Target, a putative restriction endonuclease from Actinomycetes (possibly one domain of it): MTGELRDLDPPAGGWTTDDLDELPESHRRYELIDGTLVVSPSPTNVHQTLAARLGVALEDNCPPEYDVTQAVEIRVSKRRSFVPDLLVTTADAAAGQPAKFAPDDVHLVVEVVSPGEFDESVTTDEPWPVDVAISRITPRHFRPGSA

Starting design, a 71-residue minibinder: MKRYRYRLIDKGNGTVIPVIPEYGDNGKVKVSLYFELDKEKARKLLEELEKLGDDPELIRAREDIREFLEE

The two are predicted to dock like this:
């Protein structure tokens, strides 16, 4: 196990996307911001349920040239990598079954910020028309705050 | 108190996707969509960001967009 501890130390000159590939597999979300490794906490049930159902709602009218996916890494550069909650890519890129996307493959990023109440809609005309009430994609029986 | 978590996706084709989610204490759910922007749309975004305060994430975003506009 000695190599694993040394493998987790920050590399000289900062972290790169190649260094991410050497990390042990984890359920944690790893991102790079200009050579700095950012580790995000595990998301809540509400966040994950809403993201999953929003992904399904986006698929409803998704044109054949696009694909919707959840929480796949975008490798922007050697020192910059993000894992959005949802993303829209080209269908051609998704067909290759990549573990990560190049920035040119990405056309929309979706971030879910869930403080507790769900009373707004997601509406856009780009890259295709979407109109989804957030109340329709929140967990059933969800009770934000105390009863 | 509003907070931001800025990320930039430079697509290398004359467009960028600036990801600037806003976190607040108001108890509402926000779903934010971020599209690829050409320079015209990026300039309009910069105008809106200039109206906001001096959060370090916003400063980084404004500087990155200014650099993109100068390319």
């Amino acid at each position: 196990m000695t190599g694993e501890l040394r493998d987790l130390d920050p590399p000289a000159g900062g972290w790169t996307t190649d260094d991410l590939d050497e990390l042990p597999e984890s359920h944690r979300r790893y991102e790079l911001i200009d050579g700095t490794l950012v580790v995000s906490p595990s998301p809540t049930n509400v966040h994950q349920t809403l993201a999953a159902r929003l992904g399904v709602a986006l698929e409803d009218n998704c044109p054949p040239e696009y694909d919707v996916t959840q929480a796949v890494e975008i490798r922007v550069s050697k020192r910059r990598s993000f894992v959005p909650d949802l993303l829209v890519t080209t269908a051609d890129a998704a067909a290759g079954q990549p573990a990560k996307f190049a920035p040119d493959d990405v056309h929309l990023v979706v971030e879910v910020v869930s403080p507790g109440e769900f009373d707004e809609s997601v509406t856009t005309d780009e890259p295709w028309p979407v109109d989804v009430a957030i109340s329709r994609i929140t967990p059933r029986h969800f009770r934000p705050g105390s009863a | 108190m509003k907070r931001y978590r800025y990320r930039l996706i430079d697509k290398g084709n004359g467009t960028v996707i600036p990801v600037i989610p806003e976190y607040g204490d108001n108890g509402k759910v926000k779903v934010s969509l971020y599209f690829e922007l050409d320079k015209e749309k990026a300039r309009k975004l910069l105008e809106e960001l200039e109206k906001l305060g001096d959060d370090p994430e916003l400063i980084r975003a404004r500087e990155d967009i200014r650099e993109f506009l100068e390319e």

The site centres on the target strand from His107 to Val113, which pairs with the binder's third strand. Around it lie the target's hydrophobic Ile33, Leu54, Phe82 and Val122, and its acidic Glu31, Asp104 and Glu126. All structures and binding effects described here are computed, not measured. Edited residues always belong to the binder, and the starting design is the first lead.

## Candidate 1

Lysine in place of Arg5, with tyrosine in place of Lys11, is predicted to weaken binding sharply. No reliable pose emerges. Arg5 forms salt bridges with target Glu31 and Glu111, and Lys11 hydrogen-bonds to the backbone of target Val106, so either edit could disturb an anchor.

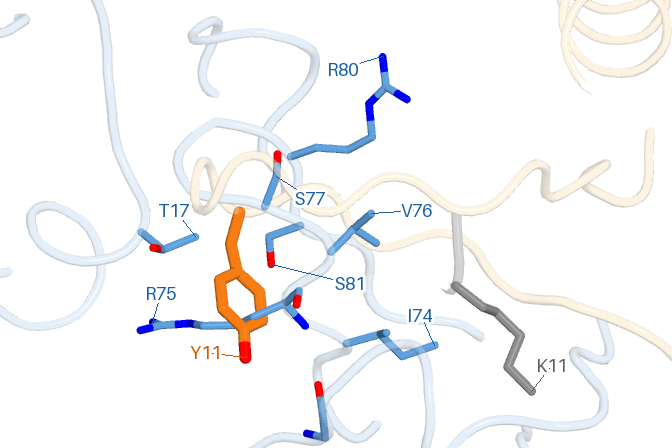
Tyrosine in place of Lys11, overlaid on the earlier pose near target Ile74, Val76 and Phe101, with the old side chain gray, the new orange and target residues blue. The close-ups each come from a single predicted structure, whose polar contacts are dashed; some don't hold up in repeat predictions, and the text doesn't count them.

## Candidate 2

With arginine in place of Lys11 and alanine in place of Tyr34, predicted affinity rises. Arg11 adds a hydrogen bond to the backbone of target Asp104, as its branched, donor-rich tip allows. Ala34 gives up packing on target Val109 and Glu111 but preserves strand pairing. Both edits carry forward into the current lead.

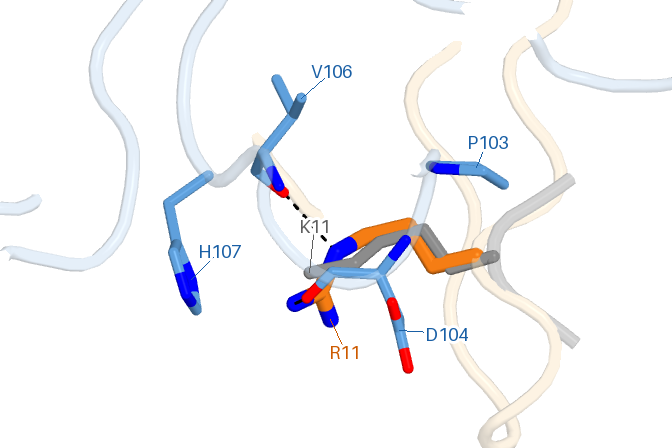
Arginine in place of Lys11, with target Pro103, Asp104, Val106 and His107.

## Candidate 3

Glutamine in place of Arg7 and proline in place of Leu33 are predicted to diminish binding greatly. The complex cannot be placed with confidence. Glutamine lacks the charge that pairs Arg7 with target Glu31. Proline probably distorts the third strand and forfeits leucine's packing on target Val110, Val122 and Thr124.

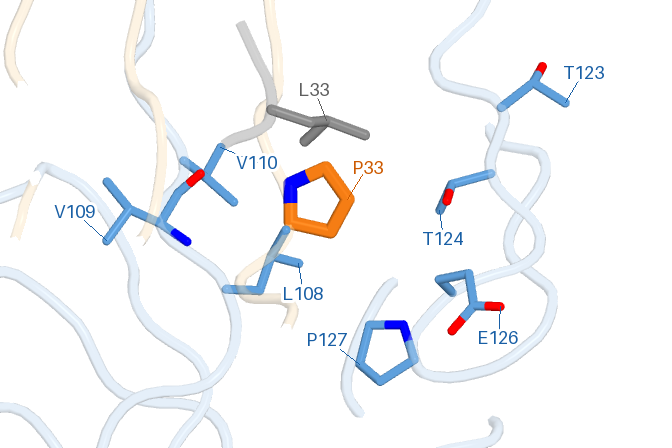
Proline in place of Leu33, overlaid on the earlier pose near target Val110 and Thr124.

## Candidate 4

Given valine in place of Lys28, arginine in place of Ser32 and tyrosine in place of Phe35, predicted affinity falls. Positions 28 and 32 keep their backbone hydrogen bonds. Tyr35 loses target Leu108 and Thr124, and binder Arg7 leaves target Ile33. Thinner packing may contribute, though no edit is isolated.

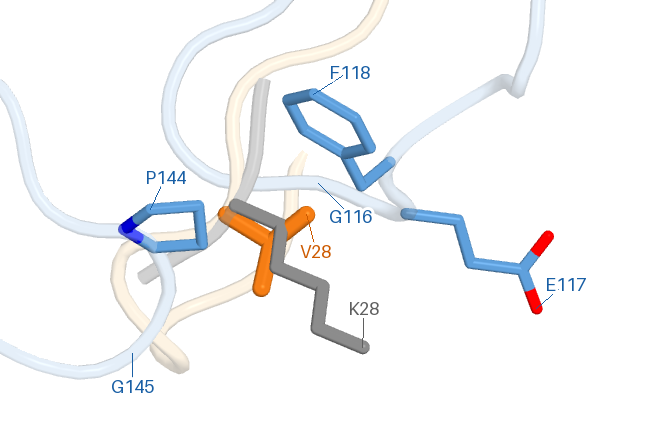
Valine in place of Lys28, with target Gly116, Glu117 and Phe118.

## Candidate 5

Lysine in place of Arg11, with proline in place of Val29, leaves predicted affinity about level. The bond to the target's Asp104 backbone disappears, while Pro29 extends its loop's packing from target Leu50 to Val46 and Phe142. These effects may cancel, or both may be minor.

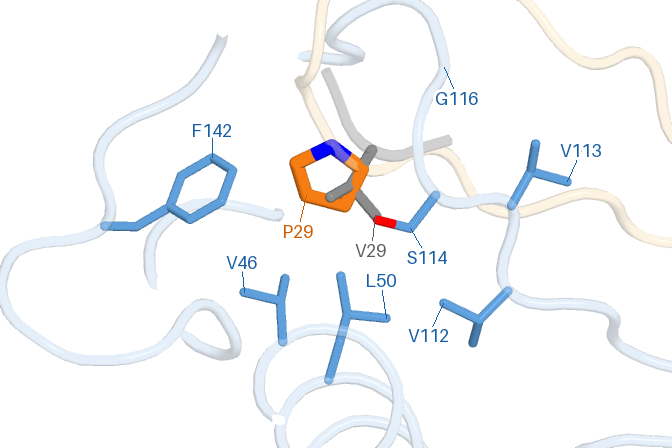
Proline in place of Val29, with target Val46, Leu50 and Phe142.

## Candidate 6

Tyrosine in place of Arg5 and isoleucine in place of Val31 barely alter predicted binding. Tyr5 trades the salt bridge with target Glu31 for a hydrogen bond and packing, while binder Arg7 picks up target Glu111, perhaps compensating. The larger Ile31 keeps target Leu54 and Val122 and reaches Val112.

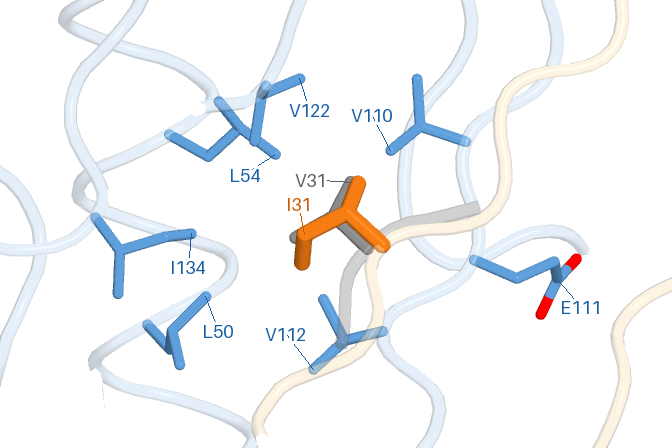
Isoleucine in place of Val31, with target Leu54, Val112 and Val122.

## Candidate 7

With tyrosine in place of Arg11, arginine in place of Val19 and histidine in place of Lys28, predicted affinity falls steeply. The pose is uncertain. Tyr11, shared with candidate 1, may be unable to reproduce arginine's hydrogen bonds, and Arg19 puts a charge where valine rests on target Val109.

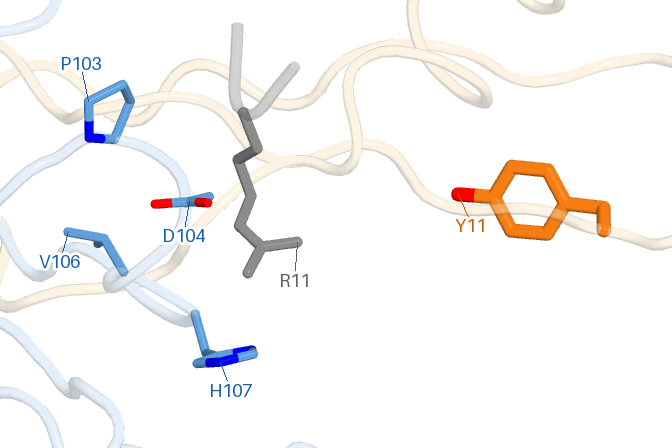
Tyrosine in place of Arg11, overlaid on the earlier pose near target Asp104 and Val106.

## Candidate 8

Serine in place of Lys2, alongside histidine in place of Arg7, is predicted to weaken binding. Position 2 has no stable contact either way, which points to His7. It retains packing on target Ile33 and Phe82 but exchanges the Glu31 salt bridge for a hydrogen bond to target Arg80.

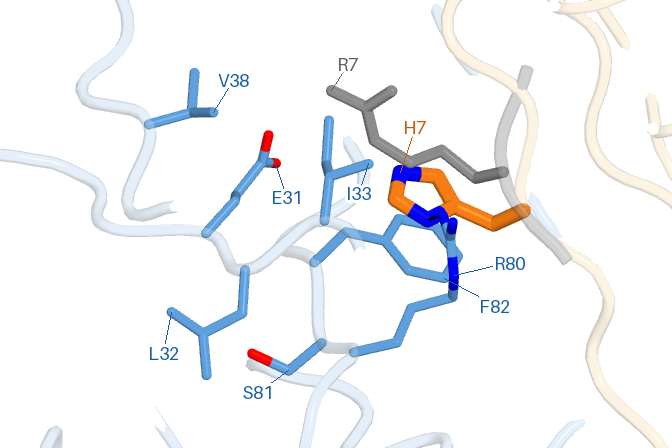
Histidine in place of Arg7, with target Glu31, Ile33, Arg80 and Phe82.

## Candidate 9

Serine in place of Val29 and proline in place of Glu36 are predicted to boost binding. The contacts do not explain why: Ser29 leaves target Leu50 and only grazes Glu120, while Pro36 rests on target His107 without the former hydrogen bonds. The current lead takes on both edits.

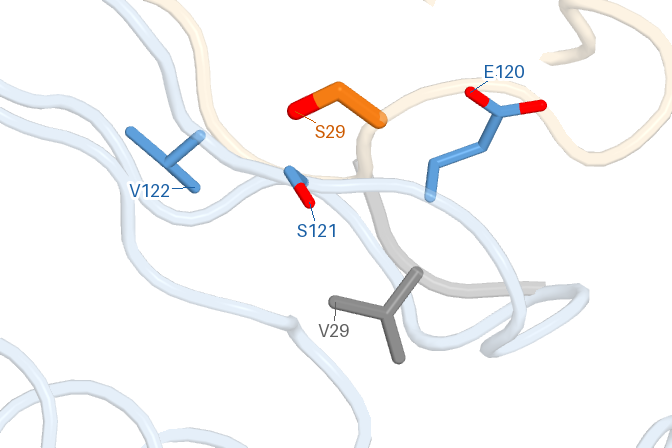
Serine in place of Val29 near target Glu120 and Val122, with the old binder overlaid on the new pose.

## Candidate 10

Predicted affinity holds steady with threonine in place of Pro21, glutamate in place of Lys28 and valine in place of Phe35. Thr21 loosens contact with target Glu111, and position 28 stays peripheral. Val35 keeps only target Glu126, suggesting that the ring's packing on Leu108 and Thr124 is dispensable.

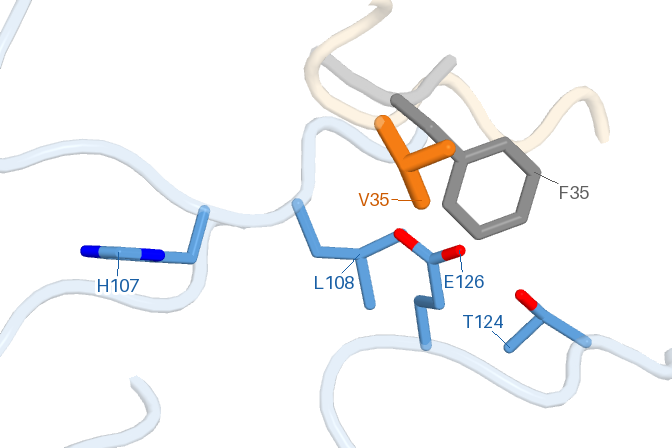
Valine in place of Phe35, with target Leu108, Thr124 and Glu126.

## Candidate 11

Histidine in place of Arg7, paired with arginine in place of Ala34, is predicted to diminish binding. Arg34 keeps its backbone bond to target Val109 and adds nothing. His7 again loses target Glu31, a plausible cost despite a new salt bridge between binder Asp64 and target Arg80.

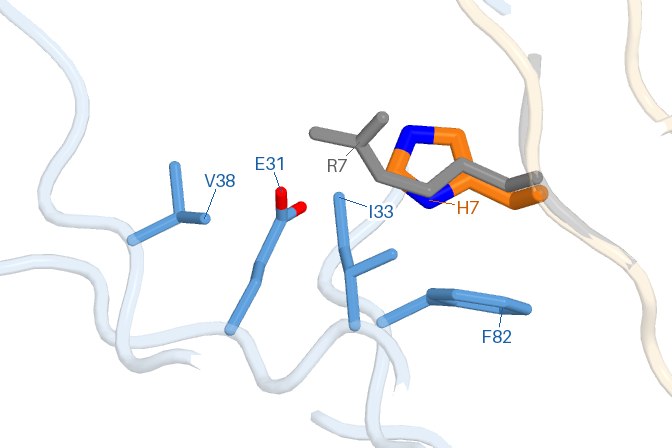
Histidine in place of Arg7, with target Glu31, Ile33 and Phe82.

## Candidate 12

Alanine in place of Pro21 and glycine in place of Lys28 make little difference to predicted affinity. Binder Val19 takes over the packing on target Glu111 from position 21. Lys28 was only brushing the target, so its side chain probably had little to contribute.

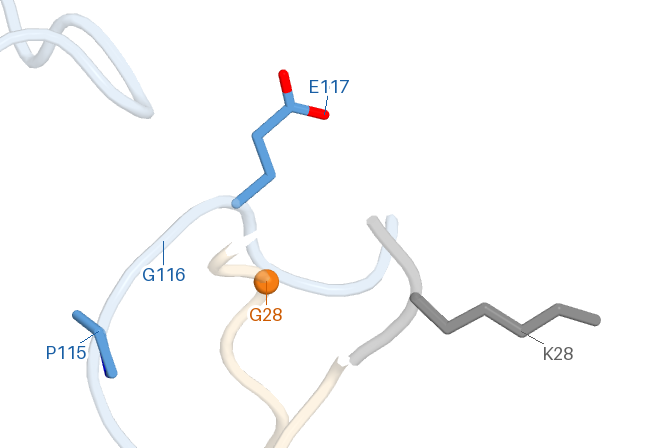
Glycine in place of Lys28 near target Pro115 and Gly116, with the old binder overlaid on the new pose.

## Candidate 13

Methionine in place of Ile9, threonine in place of Val19 and isoleucine in place of Tyr23 are predicted to weaken binding severely. Met9 swaps target Pro103 for Val109, while Thr19 and Ile23 still touch target Val109 and Val113, respectively. Such modest shifts hardly explain the drop, although flexible methionine and polar threonine may suit this hydrophobic surface poorly.

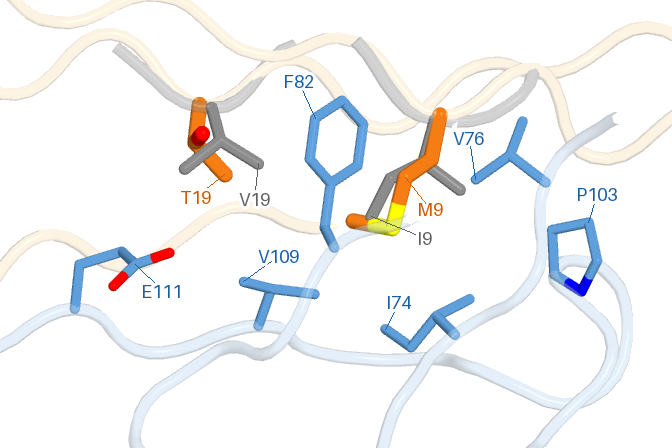
Methionine in place of Ile9 and threonine in place of Val19, with target Val76, Phe82, Pro103 and Val109.

## Candidate 14

With phenylalanine in place of Leu8 and tyrosine in place of Arg60, predicted affinity falls. Phe8 only skims target Arg80, and the helical position 60 loses its faint contact with target Ile33. Binder Pro21 and Tyr23 also lose their packing, so the cost may be indirect.

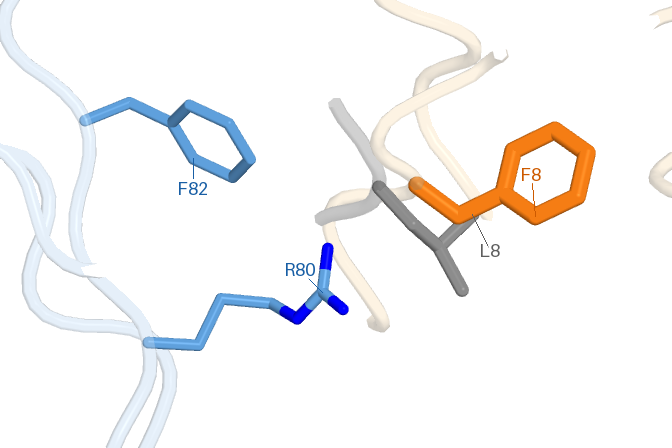
Phenylalanine in place of Leu8, with target Arg80 and Phe82.

## Candidate 15

Tryptophan in place of Arg7, glutamine in place of Ile9 and asparagine in place of Leu33 are predicted to diminish binding drastically. No dependable pose results. The edits remove the charge facing target Glu31 and put amides against hydrophobic patches around target Phe82 and Val110, where shedding water is probably costly.

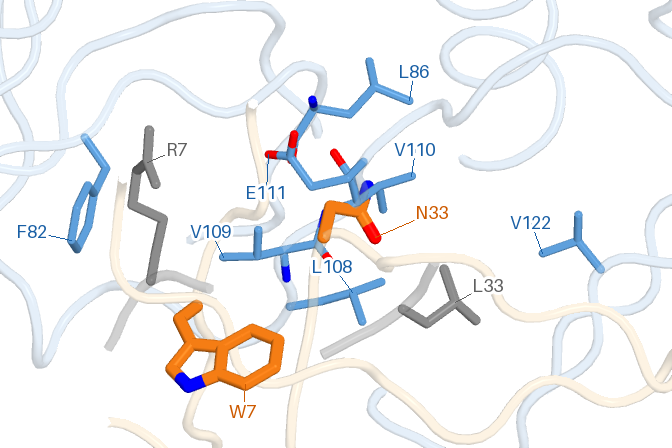
Tryptophan in place of Arg7 and asparagine in place of Leu33, overlaid on the earlier pose near target Phe82, Val110 and Val122.

## Candidate 16

Asparagine in place of Arg7 and asparagine in place of Lys30 leave predicted affinity essentially unchanged. Asn7 loses target Glu31 but bonds to the backbone of target Ser81. Asn30 hydrogen-bonds along the target's loop backbone from Ser114 to Asp119, which may offset the missing salt bridge.

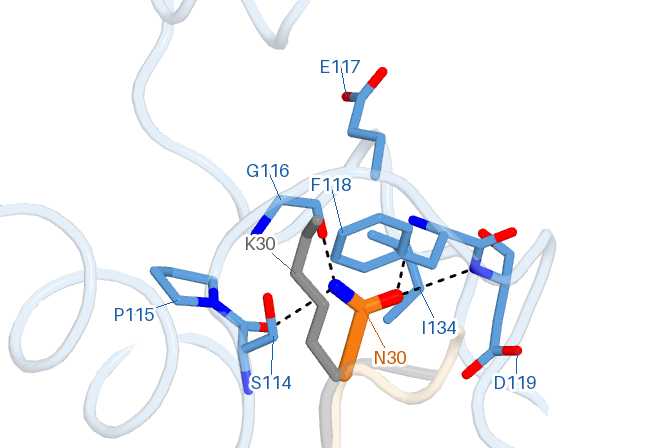
Asparagine in place of Lys30, with target Ser114, Gly116, Phe118 and Asp119.

## Candidate 17

Phenylalanine in place of Leu8, threonine in place of Pro21 and valine in place of Phe35 are predicted to strengthen binding. The backbone of Phe8 hydrogen-bonds to target Arg80, and binder Val19 reaches target Phe82, while Thr21 and Val35 shed packing. Each edit appeared earlier without a gain, so the combination may matter. All three are kept.

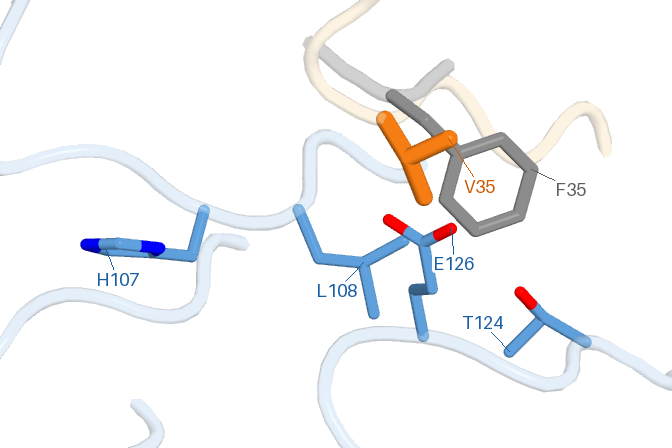
Valine in place of Phe35, with target Leu108, Thr124 and Glu126.

## What the target wants

Candidate 17 is the best design overall, with a confidently modelled interface and predicted binding far stronger than at the start. It carries Phe8, Arg11, Thr21, Ser29, Ala34, Val35 and Pro36.

Final sequence: MKRYRYRFIDRGNGTVIPVITEYGDNGKSKVSLAVPLDKEKARKLLEELEKLGDDPELIRAREDIREFLEE

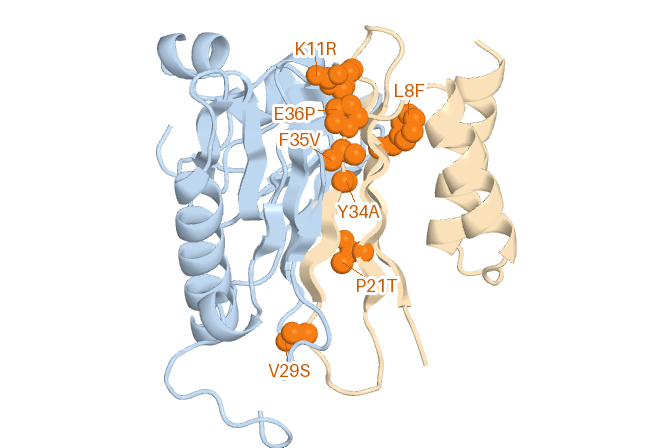
The final complex, with the target pale blue, the binder pale orange and side chains that differ from the start as orange spheres.

The predictions favor an unbroken strand at binder positions 30 to 34, paired with target Val109 to Val113. Its hydrophobic side chains at 31 and 33 cover target Leu54, Val110 and Val122, while alanine suffices at 34. Branched hydrophobic residues at 9 and 19 suit the patch around target Phe82 and Val109.

They also favor arginines at binder positions 5 and 7 facing target Glu31, although each can be replaced when other contacts form, and arginine or lysine at 11 beside target Asp104. Positions 21, 28 and 29 appear tolerant. Since the edits came in groups, the warnings are inferences: avoid histidine at 7, tyrosine at 11, proline at 33 and polar side chains at 9, 19 or 33.